The target was a stress-response A/B barrel domain-containing protein from Porphyromonadaceae.

Target sequence (residues cited without a prefix): MLRHIVLFALDGFPTPGDKQRHLLRIKTSLEVLPQEINVLNSLSVRLNVNHEEEYDFLLEAEFNCEDCLKAYQDHPLHQRVIEDFVKPYLKSRACVDYIL

Starting antibody Fv (heavy chain H: and light chain L:, each numbered sequentially): VH: EVQLVESGGGLVQPGGSLRLSCAASEFTIEKYAMSWVRQAPGKGLEWVSVIDKIGDTEYADSVKGRFTISRDSSKNTLYLQMNSLRAEDTAVYYCARIGKSGELDYWGQGTLVTVSS VL: DIQMTQPPSPLFASVGDRVTITCRASQSILKYVAWYQQKPGKAPKLLIYKASTLQSGVPSRFSGSGSETEFTLTISSLQPDDFATYYCQQHLVTPLTFGQGTKVEIK

All structures and binding changes described here were computational predictions, not experimental observations.

Introducing L:p.His91Tyr into the starting design, the initial reference, lowered its predicted affinity for the target. In CDR-L3, L:His91 had only grazed Thr15 and Pro16, whereas the tyrosine packed against Pro16. Aromatic rings often pair well with proline, so the new contact did not explain the loss, and the swap was dropped.

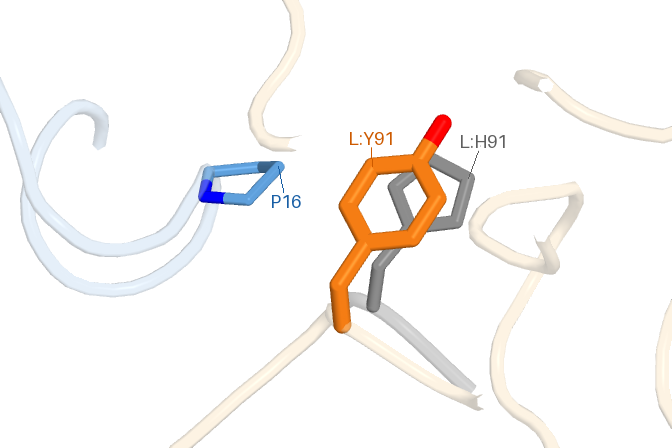
The swap L:p.His91Tyr beside Pro16, with the old side chain gray, the new one orange and target residues blue. Throughout, dashed lines are the polar contacts of just the one model drawn; the text follows the consensus of the predictions, so the two can differ.

For L:p.Leu92Phe, the prediction was weaker binding than the reference. The backbone of this CDR-L3 residue hydrogen-bonded to Thr15 and to the Gly17 backbone with either side chain in place. The ring added no packing, while in CDR-H2, H:Asp52 stopped packing against Tyr89. The swap may have disturbed the fit elsewhere, and the leucine stayed.

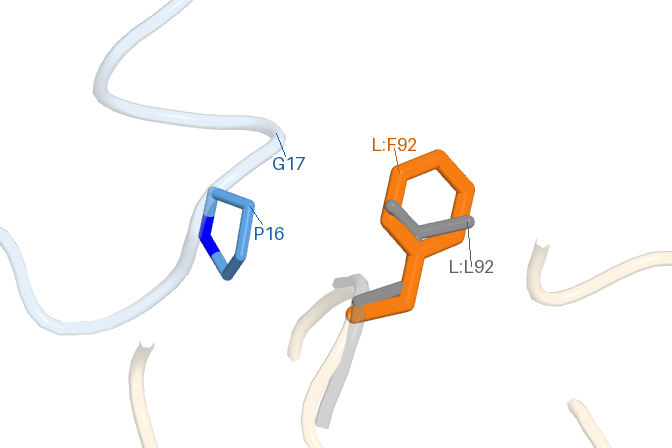
The swap L:p.Leu92Phe with Pro16 and Gly17.

The H:p.Glu58Lys/L:p.Val93Asp variant was predicted to bind the target better and became the reference. In CDR-H2, H:Glu58 had placed a negative charge near Asp18, and the lysine turned that pairing into a salt bridge. In CDR-L3, L:Val93 had merely brushed Thr15 and Gly17, whereas the aspartate formed a salt bridge with Arg21.

Each new residue also lay near a like charge, H:Lys58 by Arg21 and L:Asp93 by Asp18, and H:Lys53 lost its packing on Tyr89. Matching the opposite charges on this target helix probably outweighed those costs, although neither swap was tested alone.

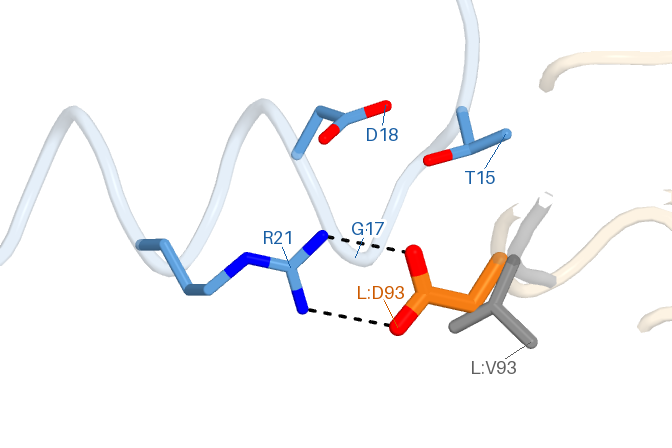
The swap L:p.Val93Asp with Thr15, Gly17, Asp18 and Arg21.

Introducing H:p.Ile54Tyr/H:p.Ser101Arg reduced the predicted affinity. The tyrosine in CDR-H2 packed against Pro88 and Tyr89, as the isoleucine had. In CDR-H3, the arginine replaced a faint touch on Pro16 with a hydrogen bond to the His51 backbone, and H:Lys53 gained one to the Leu90 backbone. These gains left the decline unexplained. Extra bulk at H:54 or the cost of ordering a long arginine may have contributed, and neither swap was kept.

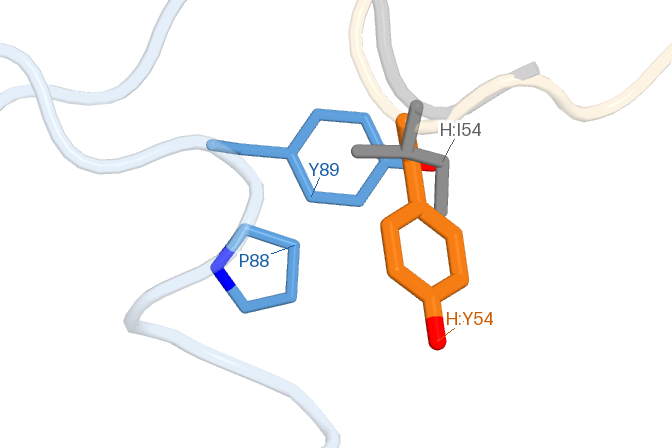
The swap H:p.Ile54Tyr with Pro88 and Tyr89.

With H:p.Asp52Thr, predicted binding fell far below the reference. H:Asp52 had packed against Pro14 and Tyr89 and hydrogen-bonded to Tyr89. Threonine retained only the Pro14 contact, and the salt bridge from L:Lys50 in CDR-L2 to the target's Glu52 also disappeared. A carboxylate is a good acceptor for a tyrosine hydroxyl, and the neutral, branched threonine probably could not fill that role. The aspartate was retained.

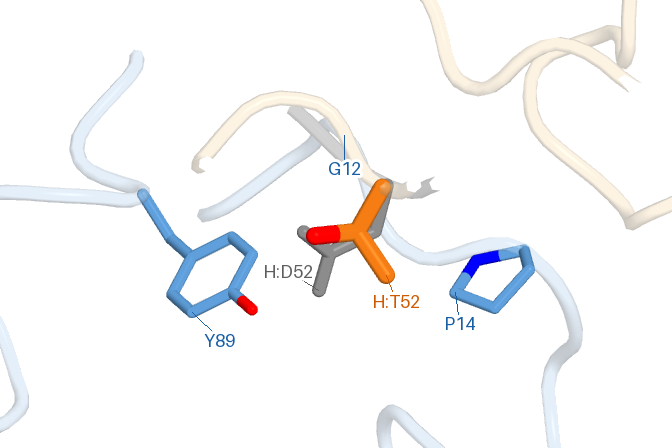
The swap H:p.Asp52Thr with Gly12, Pro14 and Tyr89.

The L:p.Leu92Pro variant was predicted to bind far worse and was discarded. The backbone hydrogen bond to Gly17 survived, but the one to Thr15 was lost. Proline has no amide hydrogen to donate and also restricts loop geometry, which plausibly explained why it cost more than phenylalanine had at this position.

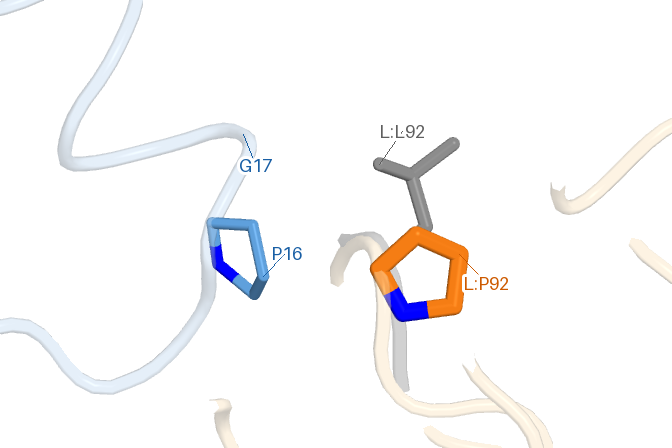
The swap L:p.Leu92Pro with Pro16 and Gly17.

Introducing H:p.Ser101Thr left the predicted affinity about the same. Serine and threonine each made only glancing contact with Pro16, so the added methyl group apparently found little to engage or obstruct at this edge of the interface. The reference kept its serine.

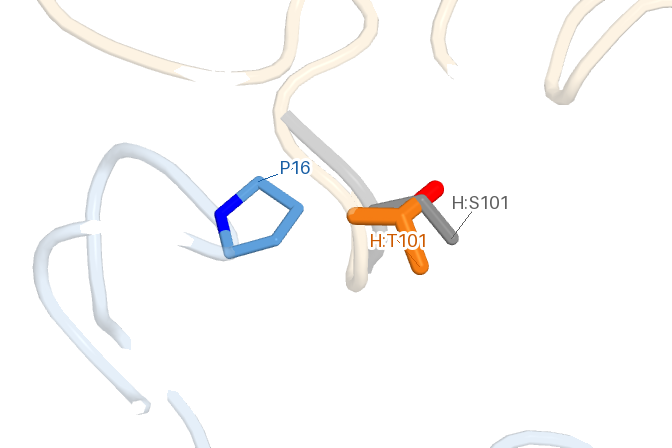
The swap H:p.Ser101Thr beside Pro16.

For L:p.Asp93Tyr/L:p.Thr94Asn, the computed result was weaker binding. The tyrosine packed against Gly17 and removed the like-charge pairing with Asp18, but gave up the salt bridge to Arg21. Next door in CDR-L3, L:Thr94 had scarcely reached Thr15 and Asp18, whereas the asparagine hydrogen-bonded to Asp18. H:Lys53 also regained its packing on Tyr89. These neutral contacts may have been worth less than the lost bridge, though the paired swaps left that uncertain. Both were dropped.

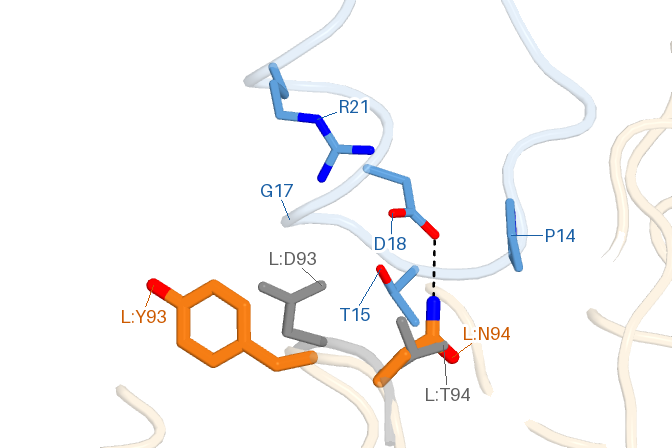
The swaps L:p.Asp93Tyr/L:p.Thr94Asn with Pro14, Thr15, Gly17, Asp18 and Arg21.

The L:p.Leu92His/L:p.Thr94Lys variant was expected to bind worse than the reference, which stood. The histidine kept the backbone bond to Gly17 but lost the one to Thr15. The lysine formed a salt bridge with Asp18 and sat near the like-charged Arg21, while H:Lys58 lost those same interactions. The new lysine therefore seemed to displace an existing partner of Asp18 with little net gain. Renewed packing of H:Lys53 on Tyr89 evidently did not compensate.

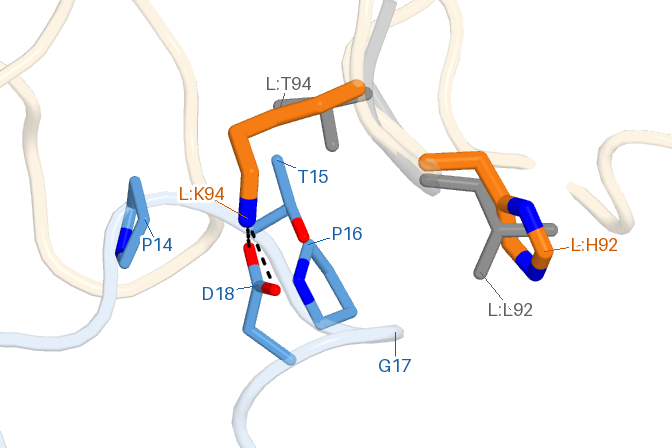
The swaps L:p.Leu92His/L:p.Thr94Lys with Pro14, Thr15, Pro16, Gly17 and Asp18.

Introducing H:p.Asp56Val/H:p.Ser101Phe raised the predicted affinity, and both swaps were carried forward. In CDR-H2, the valine only skimmed Tyr89, like the aspartate before it. The phenylalanine lightly touched His51 as well as Pro16, and H:Lys100 no longer lay close to the like-charged Lys91. Relief of that repulsion, or more nonpolar surface at the rim, could have helped. The direct contacts changed too little to explain the gain, and neither swap could be credited separately.

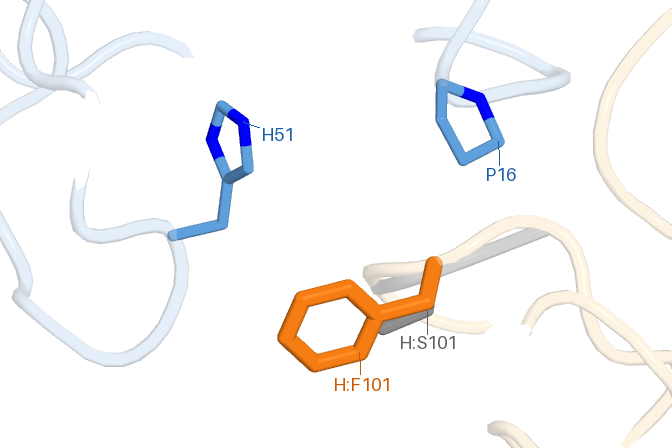
The swap H:p.Ser101Phe with Pro16 and His51.

With H:p.Val50Ile/H:p.Ile98Pro, modelled binding weakened relative to the new reference. H:Val50 in CDR-H2 and H:Ile98 in CDR-H3 had both packed against Pro14. Isoleucine at H:50 preserved that contact, but proline at H:98 was left almost out of reach. A less complete hydrophobic cradle around Pro14 was a likely cause, although the larger residue at H:50 could also have contributed. The pair was not adopted.

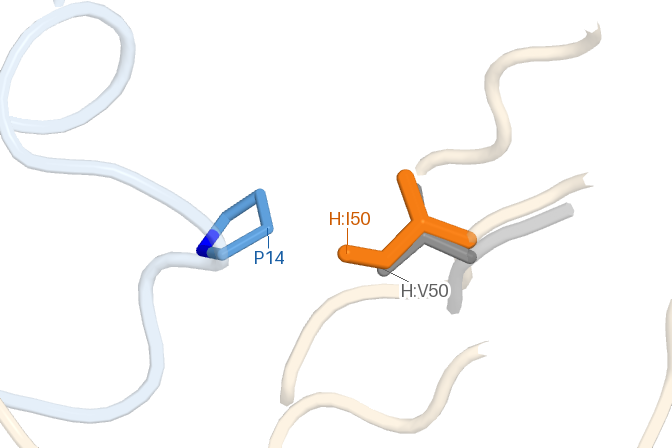
The swap H:p.Val50Ile beside Pro14.

The H:p.Gly102Pro variant was predicted to bind far worse, so the glycine stayed. In CDR-H3, H:Gly102 had lain lightly against Pro14, Thr15 and Pro16. Proline packed against that whole stretch, and H:Lys100 again came close to Lys91. The extra contact may have amounted to crowding, or the loop may have needed a backbone shape that glycine allows and proline forbids.

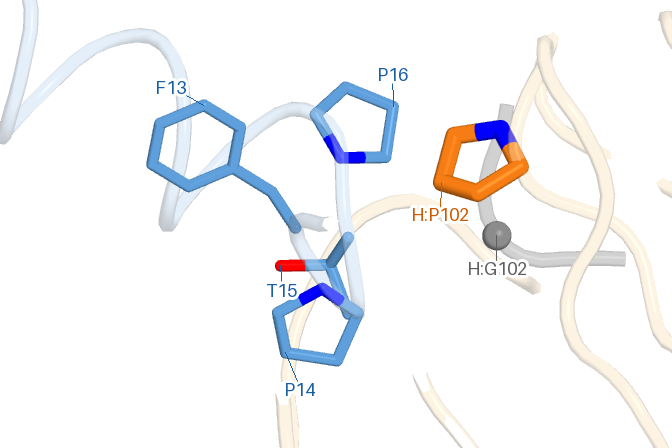
The swap H:p.Gly102Pro with Phe13, Pro14, Thr15 and Pro16.

Introducing H:p.Ile98Gln/L:p.Ile29Val lowered the predicted affinity, and neither swap was retained. The glutamine still packed against Pro14 and added a hydrogen bond to its backbone. At L:29 in CDR-L1, neither isoleucine nor valine made lasting contact with the target. Burying a polar amide may have cost more than the bond returned, which, with the earlier proline, suggested that H:98 suited a sizeable aliphatic side chain. An indirect effect from CDR-L1 remained possible.

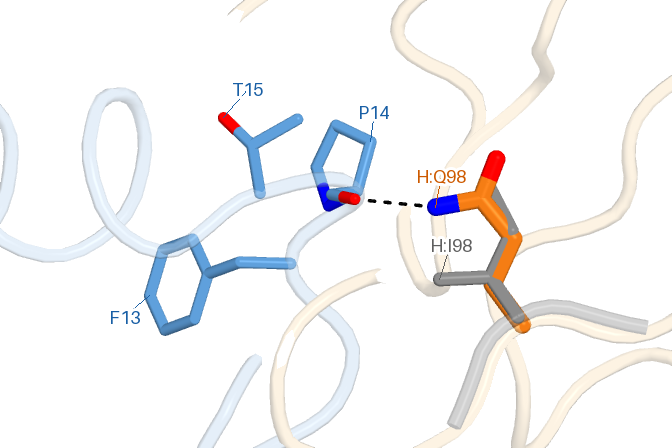
The swap H:p.Ile98Gln with Phe13, Pro14 and Thr15.

For H:p.Ile54Ala, the prediction was stronger binding, and this variant became the reference. Alanine still packed against Pro88 and Tyr89, and the neighboring H:Lys53 gained a hydrogen bond to the Leu90 backbone. That bond had also appeared in the weaker variant carrying H:Tyr54, so it did not guarantee an improvement. A methyl group was apparently enough for the packing, and the reduced bulk may have let CDR-H2 settle more comfortably against the target loop.

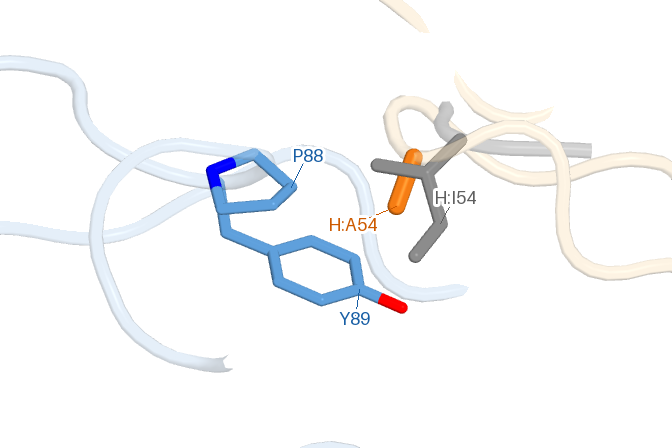
The swap H:p.Ile54Ala with Pro88 and Tyr89.

The L:p.Leu92Tyr/L:p.Thr94Tyr variant was computed to bind worse and was set aside. L:Tyr92 kept the backbone bond to Gly17 but lost the one to Thr15. Where the threonine had made only light contact, L:Tyr94 packed against Pro14, Thr15 and Asp18 and hydrogen-bonded to Asp18.

Meanwhile, H:Lys58 moved out of range of Arg21 and lost its salt bridge to Asp18, H:Asp52 came near the like-charged Asp18, and H:Ala54 stopped packing on Pro88. As with lysine at L:94, a larger side chain seemed to gain contacts at the heavy chain's expense, although both variants also altered L:92.

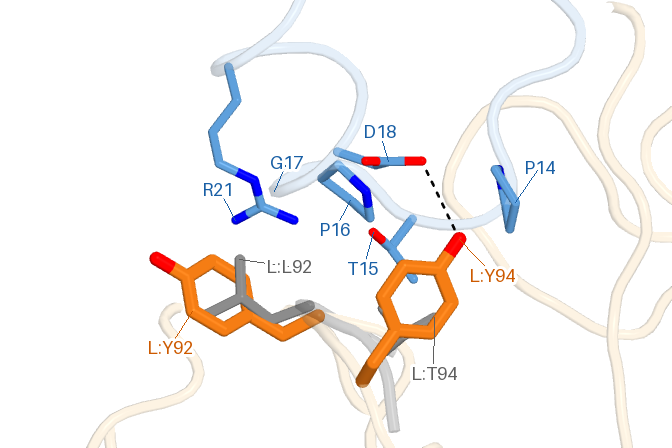
The swaps L:p.Leu92Tyr/L:p.Thr94Tyr with Pro14, Thr15, Pro16, Gly17, Asp18 and Arg21.

Introducing L:p.His91Trp/L:p.Asp93Glu sharply lowered the predicted affinity, leaving the reference unchanged. Tryptophan packed against Pro16, much as tyrosine had. Glutamate preserved the negative charge but only brushed Thr15, losing the Arg21 salt bridge along with the proximity to Asp18. H:Ala33 in CDR-H1 lost its packing on Pro14, and H:Lys100 returned to the vicinity of Lys91. The large ring may have shifted the target, and the longer acid may have been poorly placed for Arg21, but their effects could not be separated.

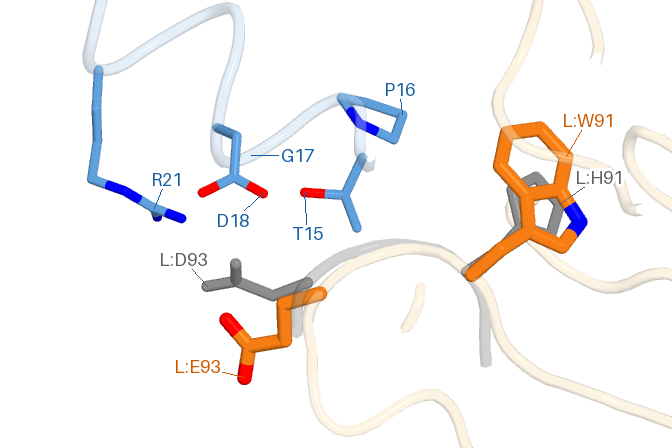
The swaps L:p.His91Trp/L:p.Asp93Glu with Thr15, Pro16, Gly17, Asp18 and Arg21.

The best design overall carried H:p.Ile54Ala/H:p.Asp56Val/H:p.Glu58Lys/H:p.Ser101Phe/L:p.Val93Asp. It was predicted to bind far better than the starting design, with a confidently modelled interface.

Final sequence: VH: EVQLVESGGGLVQPGGSLRLSCAASEFTIEKYAMSWVRQAPGKGLEWVSVIDKAGVTKYADSVKGRFTISRDSSKNTLYLQMNSLRAEDTAVYYCARIGKFGELDYWGQGTLVTVSS VL: DIQMTQPPSPLFASVGDRVTITCRASQSILKYVAWYQQKPGKAPKLLIYKASTLQSGVPSRFSGSGSETEFTLTISSLQPDDFATYYCQQHLDTPLTFGQGTKVEIK

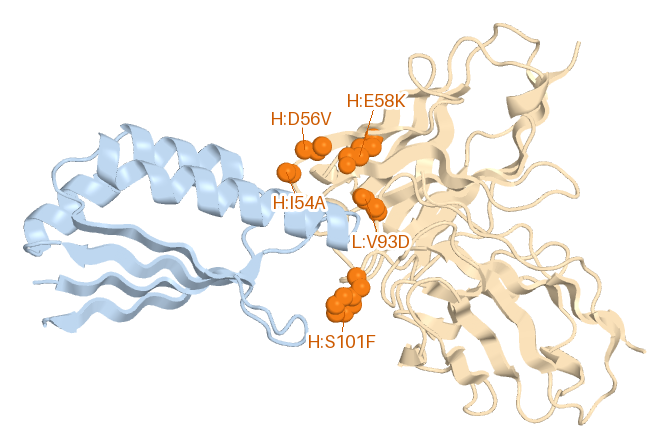
The whole final complex, with the target pale blue, the binder pale orange and side chains that differ from the start shown as orange spheres.

Taken together, the predictions favored a close, uncrowded fit around the target segment from Asp11 to Gly17. Pro14 rested against the aliphatic H:Ala33, H:Val50 and H:Ile98, and Pro16 against L:Tyr32. The backbone of L:Leu92 held Thr15 and Gly17, and every variant that replaced this leucine fared worse. At the loop from Pro88 to Leu90, the preferred arrangement was an aspartate at H:52 to hydrogen-bond with Tyr89 and a small side chain at H:54. Between them, H:Lys53 bridged to Asp11, packed on Gly12 and Tyr89, and bonded to the backbones of Gly12 and Leu90.

Around this core, the predictions favored complementary charges: lysine at H:58 for Asp18, aspartate at L:93 for Arg21, and lysines at L:31 and L:50 for the target's Glu52. Nonpolar residues at H:56 and H:101 were favored as a pair. The changes to avoid were proline at L:92 or H:102, threonine at H:52 and larger aromatic rings at L:91. On the less direct evidence of paired swaps, proline or glutamine at H:98 was also disfavored, as were long or bulky residues at L:94 that competed with H:Lys58 for Asp18.